# Antibody variants against a small auxin up regulated protein

Target, a small auxin up regulated protein from fabids: MEAVRKGYVPVLVGKEGNMMEKIWVSIKVIQHPSIVELLDQSAKEFGYQRQGLLRIMYDPDNFKALIREASKNCI

Starting antibody Fv, with heavy (HC) and light (LC) chains each numbered sequentially: VH: EVQLVESGGGLVQPGGSLRLSCAASGFTFSDHSMNWVRQAPGKGLEWVSWINNGGNKTYYADSVKGRFTISRDNAKNSLSLQMNSLRDEDTAVYYCARGEMLGDYQTIDVWGQGTTVTVSS VL: DIQMTQSPSSVSASVGDRVTITCRASQGIKKRLAWYQQKPGKAPKFLIYAASSLHSGVPSRFSGSGSGTDFTLTISSLQPEDFATYYCLQLKKFPLTFGGGTKVEIK

Modelled complex:
Amino acid sequence: MEAVRKGYVPVLVGKEGNMMEKIWVSIKVIQHPSIVELLDQSAKEFGYQRQGLLRIMYDPDNFKALIREASKNCI
Amino acid sequence: EVQLVESGGGLVQPGGSLRLSCAASGFTFSDHSMNWVRQAPGKGLEWVSWINNGGNKTYYADSVKGRFTISRDNAKNSLSLQMNSLRDEDTAVYYCARGEMLGDYQTIDVWGQGTTVTVSS
Amino acid sequence: DIQMTQSPSSVSASVGDRVTITCRASQGIKKRLAWYQQKPGKAPKFLIYAASSLHSGVPSRFSGSGSGTDFTLTISSLQPEDFATYYCLQLKKFPLTFGGGTKVEIK
Repeated sequence: MEAVRKGYVPVLVGKEGNMMEKIWVSIKVIQHPSIVELLDQSAKEFGYQRQGLLRIMYDPDNFKALIREASKNCI
Repeated sequence: EVQLVESGGGLVQPGGSLRLSCAASGFTFSDHSMNWVRQAPGKGLEWVSWINNGGNKTYYADSVKGRFTISRDNAKNSLSLQMNSLRDEDTAVYYCARGEMLGDYQTIDVWGQGTTVTVSS
Repeated sequence: DIQMTQSPSSVSASVGDRVTITCRASQGIKKRLAWYQQKPGKAPKFLIYAASSLHSGVPSRFSGSGSGTDFTLTISSLQPEDFATYYCLQLKKFPLTFGGGTKVEIK
């Protein structure tokens, strides 16, 4: 069984034209305004009736950097 | 048992059309992206097209863009490739191939047996 | 597009030999590379994902290494069933691209 990380959610992240990468984001950090904005943008693009994992059209390395900065400010 | 079974291959003249199908079983089809990959006689593997799990995002190799259309019907567990304006260079074995998330990255893990398309005047 | 340059195109080897196959990507792809084995008349068989992780059921004599642009598949002690053509596949960016293949033949 794939491990479920307590306090984390998996997010699929990838730029247009790239294969998606799975990135684990803490529940606290996912509430950061910068992350919420990216999630909202992706929901508008992919629709509201979608099932499955959260998807963000964004560079994965830049997303990881954004997560690290958000972790410093919120935690 | 995870299975992918292609069908619809055959002999067709240049400029003709053909529709390939792939029947999926033994897994939750709608959880997986899907690919078509082809192999011309005596040649290597060439990726042709990809479709996401929901069917609303697609990509194509430049060599087939505008002529081929990938689609899926998640209710019927089927993947399709509509091939129009066929050319001699489209002659190949066509494989249906499953996308899978392993180690946080997408990969291709399961292949069908292939169906043969021959484009000849 | 990301070109995958695979070498050598063929290698003649004996049972028990160590065989090394390389793929080089024209751009960095981190570890987003898979390896496949194909025998004549058969579909490709999945061997390795994420550059170095063995798929379930693949013998431990197969190993993969590399990150970025340079990748290696190694068969530590070649067996009769390993005579086949091997392909790498980059899985970072569309269009997905295979290497040209390496045919491993009996000497």

All structures and changes in binding described here are computed predictions, not measurements.

## Variant 1: HC Y59N, HC Y105H, LC R32K

HC Tyr59 hydrogen-bonds to target Glu16 and the Gly17 backbone, while HC Tyr105 lies against target Glu21. LC Arg32 forms a salt bridge with Glu21 and hydrogen-bonds to the target's Met19 backbone. What happens with asparagine, histidine and lysine in their places?

Prediction: The modelled interaction gets much weaker than in the starting design. No reliable binding pose emerges, so the loss cannot be traced to any one replacement.

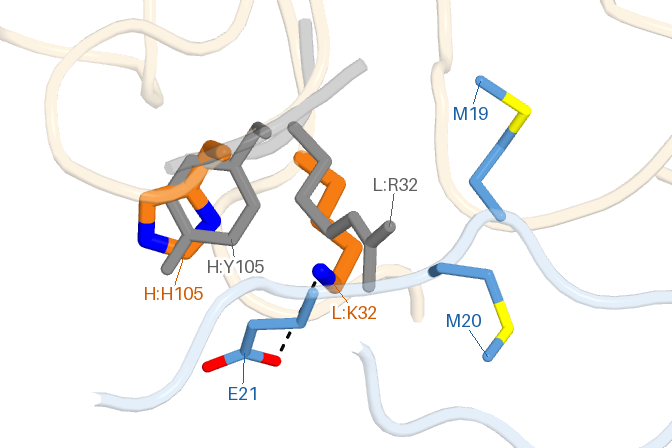
LC R32K and HC Y105H, with old side chains in gray, new ones in orange, and target Met19, Met20 and Glu21 in blue. Only one of the repeated predictions is pictured each time, with dashes for its possible hydrogen bonds; the text counts only contacts that most of the models share.

## Variant 2: HC K57R, LC R32K, LC F94L

HC Lys57 pairs with target Glu16, and LC Arg32 with target Glu21. LC Phe94 covers target Gly17, Asn18 and Met19, and its backbone hydrogen-bonds to that of Gly17. How do three chemically conservative replacements fare?

Prediction: This variant scores far below the starting design. The model cannot place it with confidence, so preserving charge and hydrophobic character is evidently not enough in this combination.

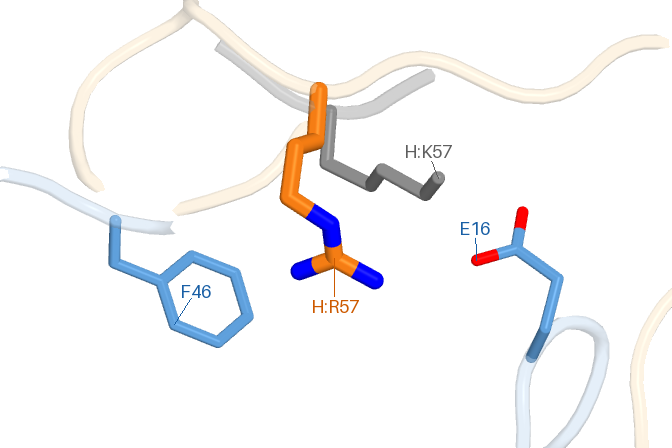
HC K57R near target Glu16 and Phe46, overlaid on the starting pose.

## Variant 3: HC Y59S, LC R32S, LC L91Y

HC Tyr59 engages target Glu16 and Gly17, LC Arg32 reaches target Met19 and Glu21, and LC Leu91 only grazes Met19. What follows from shrinking the first two and enlarging the third?

Prediction: By the model, the antibody is much less likely to bind. There is no dependable complex to inspect. The serines may be too short to reach the old partners, or tyrosine may crowd the target's Met19.

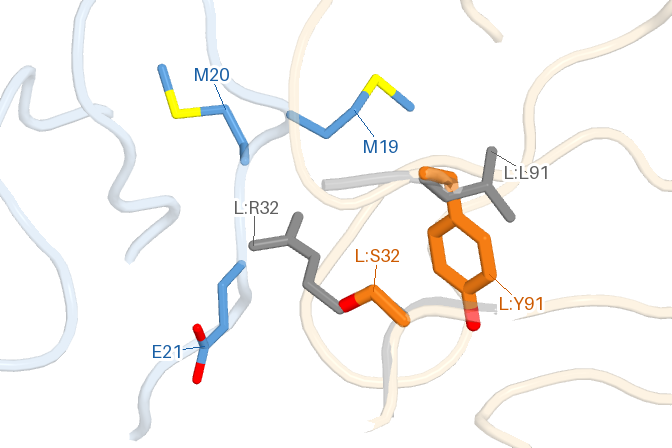
LC R32S and LC L91Y on the starting pose, with target Met19, Met20 and Glu21.

## Variant 4: LC L96D

LC Leu96 rests against target Met19. What does aspartate, similar in shape but negatively charged, do here?

Prediction: The replacement is computed to be strongly unfavorable, and it leaves no convincing pose. The likely reason is that methionine suits a nonpolar neighbor, whereas a carboxylate beside it would lose water without gaining a charged partner.

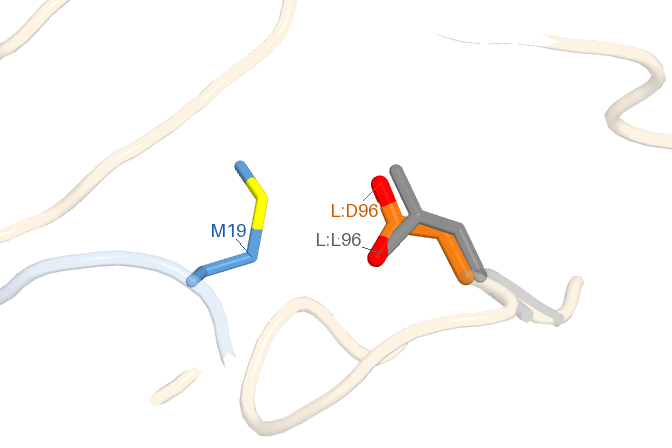
LC L96D beside target Met19, superimposed on the starting pose.

## Variant 5: HC N56D, HC Y59W, HC Q106R

HC Asn56 brushes target Phe46, HC Tyr59 hydrogen-bonds to target Glu16 and Gly17, and HC Gln106 leans on target Met19. What is the effect of two new charges and a larger ring?

Prediction: The variant falls far below the starting design, with no trustworthy placement on the target. Tryptophan lacks tyrosine's hydroxyl, and both charges would sit near nonpolar target side chains. Any of these could contribute.

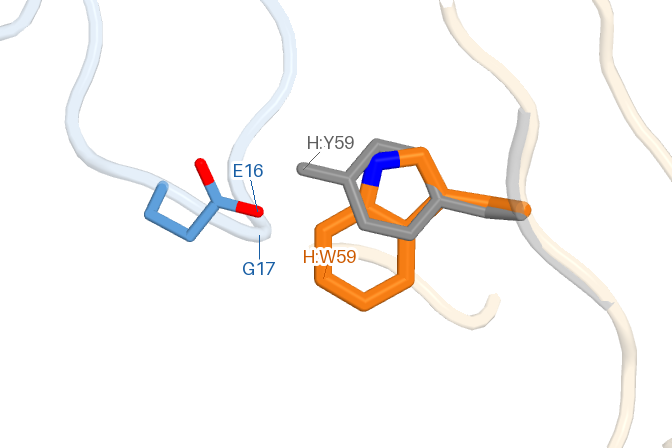
HC Y59W with target Glu16 and Gly17, shown on the starting pose.

## Variant 6: HC Y105I, LC R32L, LC K93V

HC Tyr105 and LC Arg32 both contact target Glu21, while LC Lys93 is just within reach of target Gly17 and Asn18. What if all three become aliphatic?

Prediction: The modelled interaction becomes far weaker, and its geometry is uncertain. Leucine cannot supply arginine's salt bridge or side-chain hydrogen bond, a plausible cost that cannot be separated from the other replacements.

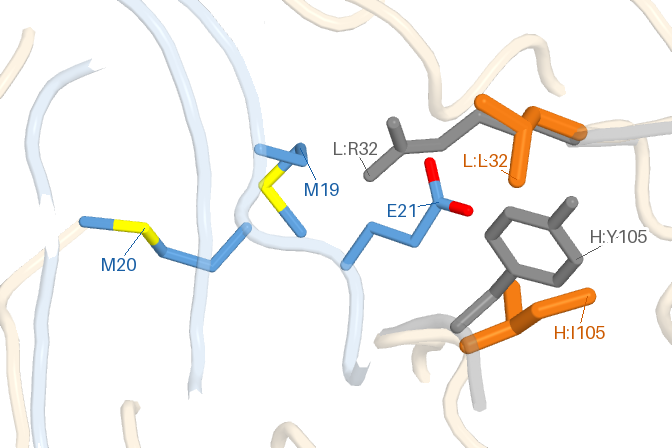
LC R32L and HC Y105I laid over the starting pose, near target Met19, Met20 and Glu21.

## Variant 7: HC Q106Y

HC Gln106, in CDR-H3, sits against target Met19. How does an aromatic side chain compare?

Prediction: Tyrosine scores below glutamine. It still contacts target Met19, while HC Asp104 gains a hydrogen bond to target Trp24 and LC Arg32 settles against target Glu21. These contacts do not explain the decline.

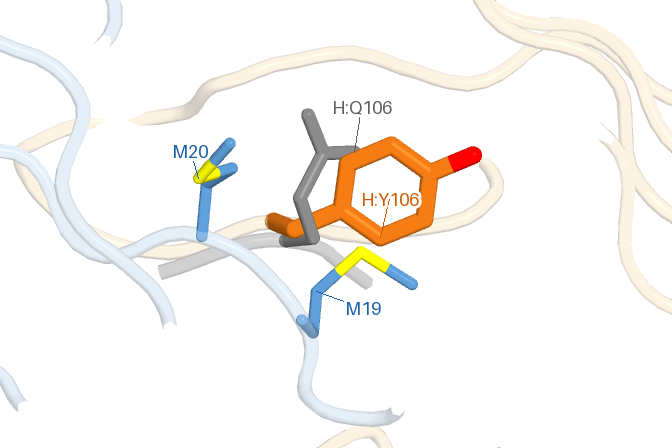
HC Q106Y next to target Met19 and Met20.

## Variant 8: HC D104E, LC F94L, LC L96D

HC Asp104 pairs backbone to backbone with target Lys22 and lies near the like charge of target Glu2. LC Phe94 and LC Leu96 both touch target Met19. What comes of replacing them together?

Prediction: The combination is computed to be highly unfavorable and yields no credible pose. LC L96D was very costly alone and could account for this, so little can be concluded about the other two.

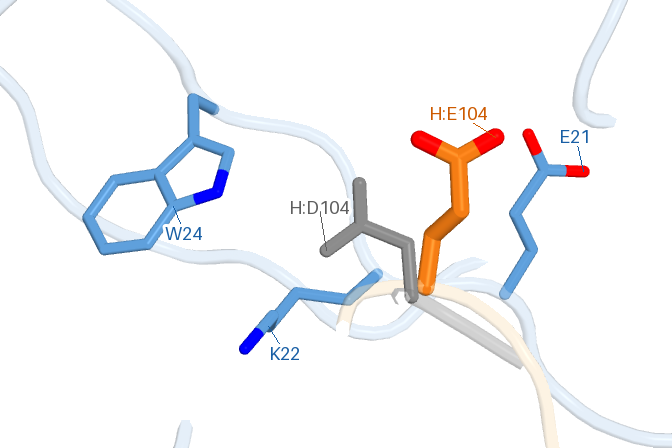
HC D104E among target Glu21, Lys22 and Trp24, placed on the starting pose.

## Variant 9: LC F94R

LC Phe94, in CDR-L3, lies along the target loop from Gly17 to Met19. Arginine also has a large flat group, but a charged one. How does it perform here?

Prediction: This variant is far less likely to bind, by the model, which finds no firm arrangement for the complex. This uncharged stretch of loop probably fits a rigid, nonpolar ring better than a flexible, strongly hydrated side chain.

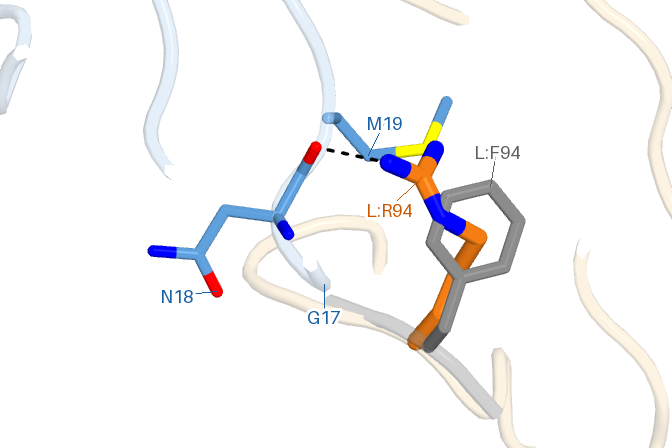
LC F94R with target Gly17, Asn18 and Met19.

## Variant 10: HC N53V, HC D104S, LC K92L

HC Asn53 hydrogen-bonds to target Arg55. HC Asp104, close to target Glu2, rests on target Lys22 and shares a backbone hydrogen bond with it. LC Lys92 has a similar bond with target Met19. What do three uncharged replacements bring?

Prediction: The modelled interaction gets stronger, and this becomes the best design so far. Both backbone pairings survive, and HC Ser104 adds a hydrogen bond to the target's Lys22 backbone, although HC Val53 hardly reaches Arg55. Relief of repulsion from target Glu2 is a plausible cause, but HC D104S is not tested alone.

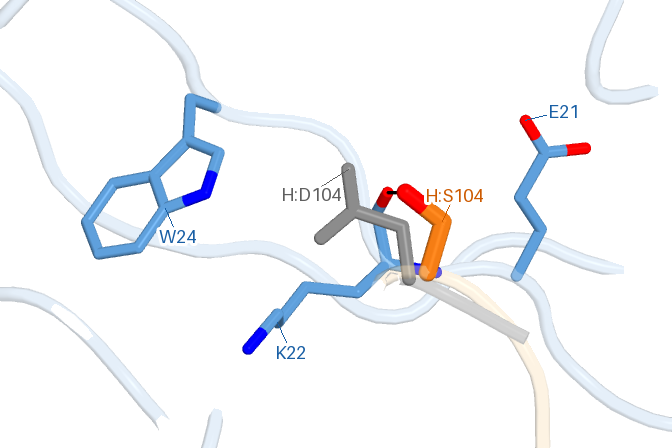
HC D104S beside target Glu21, Lys22 and Trp24.

## Variant 11: HC S33D, HC V53N, LC L92K

In variant 10, HC Ser33 has no steady target contact, HC Val53 skims target Arg55, and LC Leu92 holds target Met19 through its backbone. What if the first becomes aspartate and the others return to their starting residues?

Prediction: The result scores above variant 10 and is now the best design so far, carrying HC S33D and HC D104S forward. HC Asp33 forms a salt bridge with target Arg55, and HC Asn53 hydrogen-bonds to both Arg55 and the target's Gln51 backbone. A negative charge and an amide probably suit this arginine, though their contributions are not isolated.

Nearby, HC Ser30 gains a hydrogen bond to target Gln51, and HC Asn56 and HC Lys57 close in on target Phe46. HC Ser104 loses its added bond to target Lys22, and LC Arg32 loses one to the target's Met20 backbone.

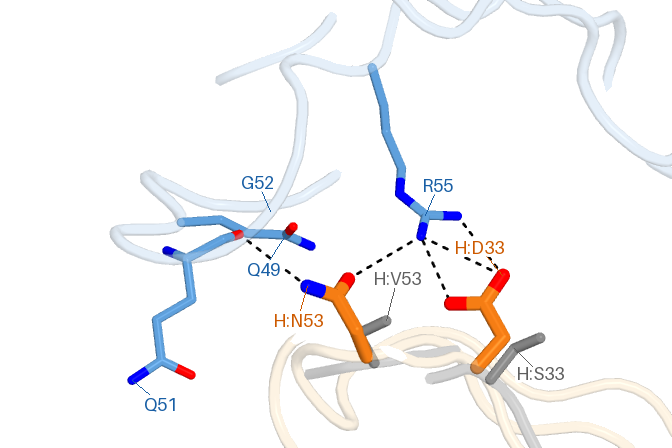
HC V53N and HC S33D with target Gln49, Gln51, Gly52 and Arg55.

## Variant 12: HC S30D, HC Y59H, LC L91G

HC Ser30 hydrogen-bonds to target Gln51, and HC Tyr59 to target Glu16 and Gly17. LC Leu91 has only marginal contact with target Met19. How do aspartate, histidine and glycine compare?

Prediction: The modelled interaction is weaker than in variant 11. HC Asp30 touches target Gln51 without the hydrogen bond, HC His59 scarcely meets target Glu16 and Gly17, and LC Gly91 remains peripheral. HC Gln106 also loses a hydrogen bond to the target's Met20 backbone. The missing polar contacts probably matter, with histidine apparently too short to stand in for tyrosine.

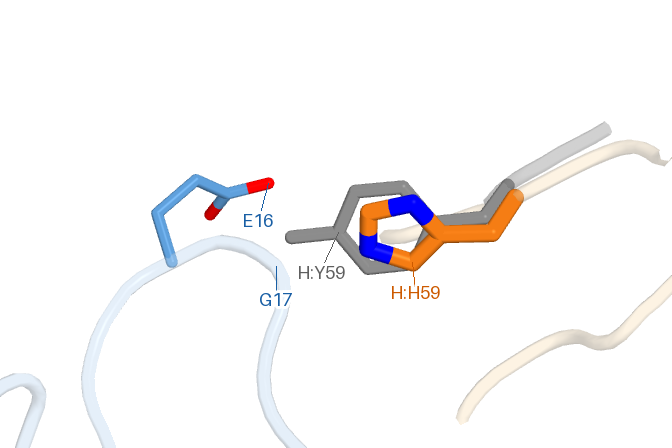
HC Y59H near target Glu16 and Gly17.

## Variant 13: HC M101V

HC Met101, in CDR-H3, lies against the target's strand residues Leu12 and Lys22. What does the shorter, branched valine do?

Prediction: The replacement is computed to be favorable and is kept in the best design so far. HC Val101 retains the same partners. Elsewhere, HC Asp31 gains a hydrogen bond to the target's Gly52 backbone, HC Gln106 nestles against target Met20, and LC Lys93 against target Asn18. A compact, less flexible side chain may let the surrounding loops seat more closely.

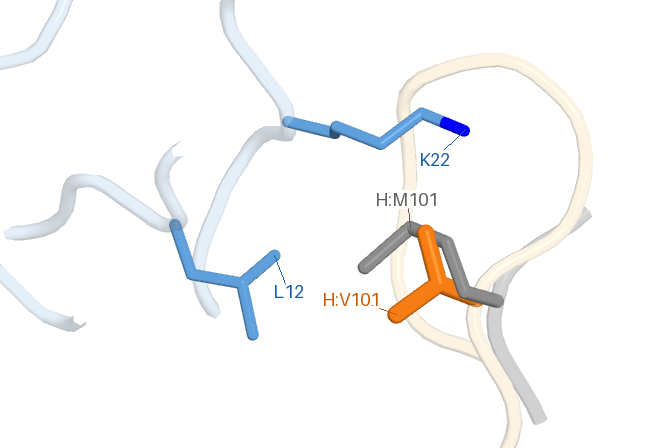
HC M101V with target Leu12 and Lys22.

## Variant 14: HC D31P, HC D33Q, HC Y105N

HC Asp31 hydrogen-bonds to the target's Gly52 backbone, HC Asp33 pairs with target Arg55, and HC Tyr105 rests on target Glu21. What happens with proline, glutamine and asparagine?

Prediction: This variant scores far below variant 13. HC Pro31 lies against target Gln51 instead, HC Gln33 has no lasting contact, and HC Asn105 only grazes target Met20 and Glu21. LC Lys93 also loses its packing with target Asn18. The missing salt bridge is a likely contributor, alongside the lost hydrogen bond and ring contact.

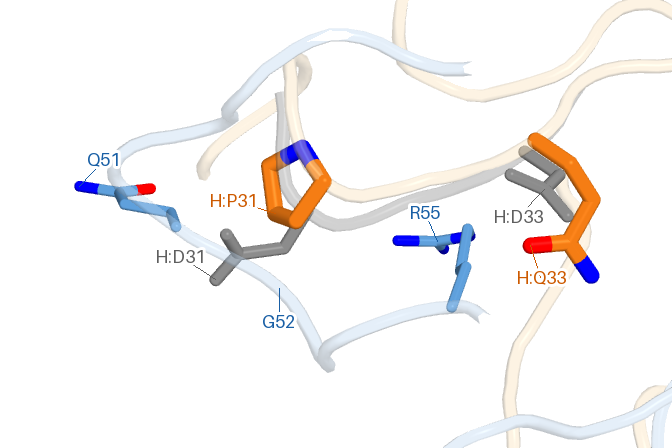
HC D31P and HC D33Q near target Gln51, Gly52 and Arg55.

## Variant 15: LC R32K

LC Arg32 forms a salt bridge with target Glu21 and hydrogen-bonds to the target's Met19 backbone. What does lysine do when it is the only replacement?

Prediction: It scores about level with variant 13, and arginine stays. LC Lys32 gives up the backbone bond but keeps the salt bridge and lies against target Glu21, which also gains LC Lys30 as a charged partner. Positive charge may matter more here than the exact side chain. That points toward the other replacements in variants 1 and 2, although those have a different background.

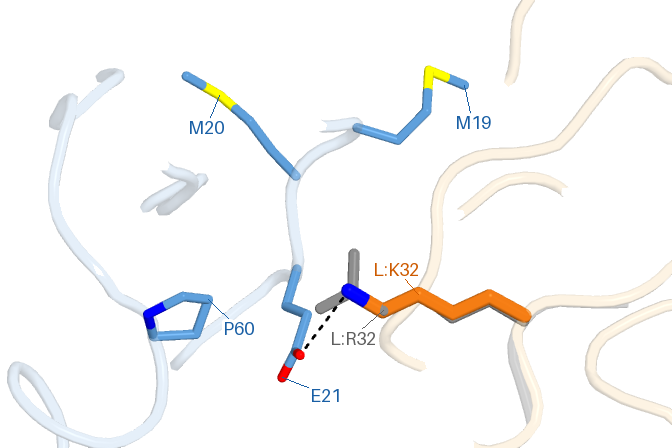
LC R32K with target Met19, Met20, Glu21 and Pro60.

## The final design

Variant 13 is the best overall and scores far above the starting design, from which it differs by HC S33D, HC M101V and HC D104S.

Its sequence: VH: EVQLVESGGGLVQPGGSLRLSCAASGFTFSDHDMNWVRQAPGKGLEWVSWINNGGNKTYYADSVKGRFTISRDNAKNSLSLQMNSLRDEDTAVYYCARGEVLGSYQTIDVWGQGTTVTVSS VL: DIQMTQSPSSVSASVGDRVTITCRASQGIKKRLAWYQQKPGKAPKFLIYAASSLHSGVPSRFSGSGSGTDFTLTISSLQPEDFATYYCLQLKKFPLTFGGGTKVEIK

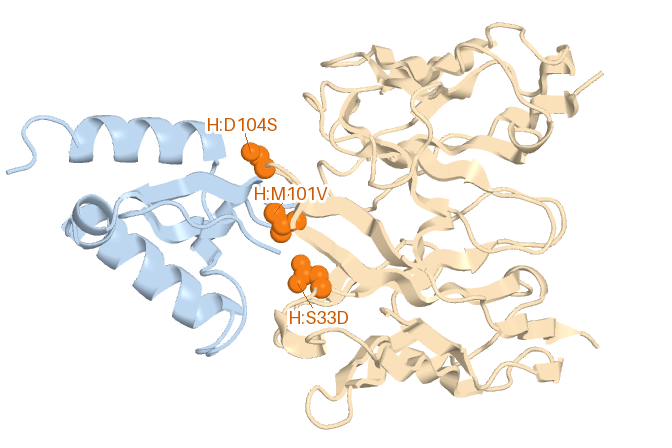
The whole final complex, with the target in pale blue, the antibody in pale orange, and side chains that differ from the start as orange spheres.

## What this target wants from a binder

Along the target's Glu16 to Met20 loop, the predictions favor nonpolar side chains around Met19, namely LC Phe94 and LC Leu96. They also favor glutamine over tyrosine at HC 106. At the loop's Glu16 end, HC Lys57 supplies a positive charge and HC Tyr59 a far-reaching hydroxyl, though neither is varied alone.

On the target's strands, the favored design meets Glu21 with HC Tyr105 and a positive residue at LC 32, where arginine and lysine do about equally well. It places compact, hydrophobic HC Val101 against target Leu12 and Lys22, and small, neutral HC Ser104 along the Lys22 backbone. Target Arg55 receives a carboxylate from HC Asp33 and a hydrogen bond partner in HC Asn53.

The predictions argue most clearly against charge beside target Met19, as with arginine at LC 94 or aspartate at LC 96. Less directly, the combined replacements caution against giving up either HC Tyr59 or HC Tyr105, neutralizing HC 33 or LC 32, or keeping an acid at HC 104 near target Glu2.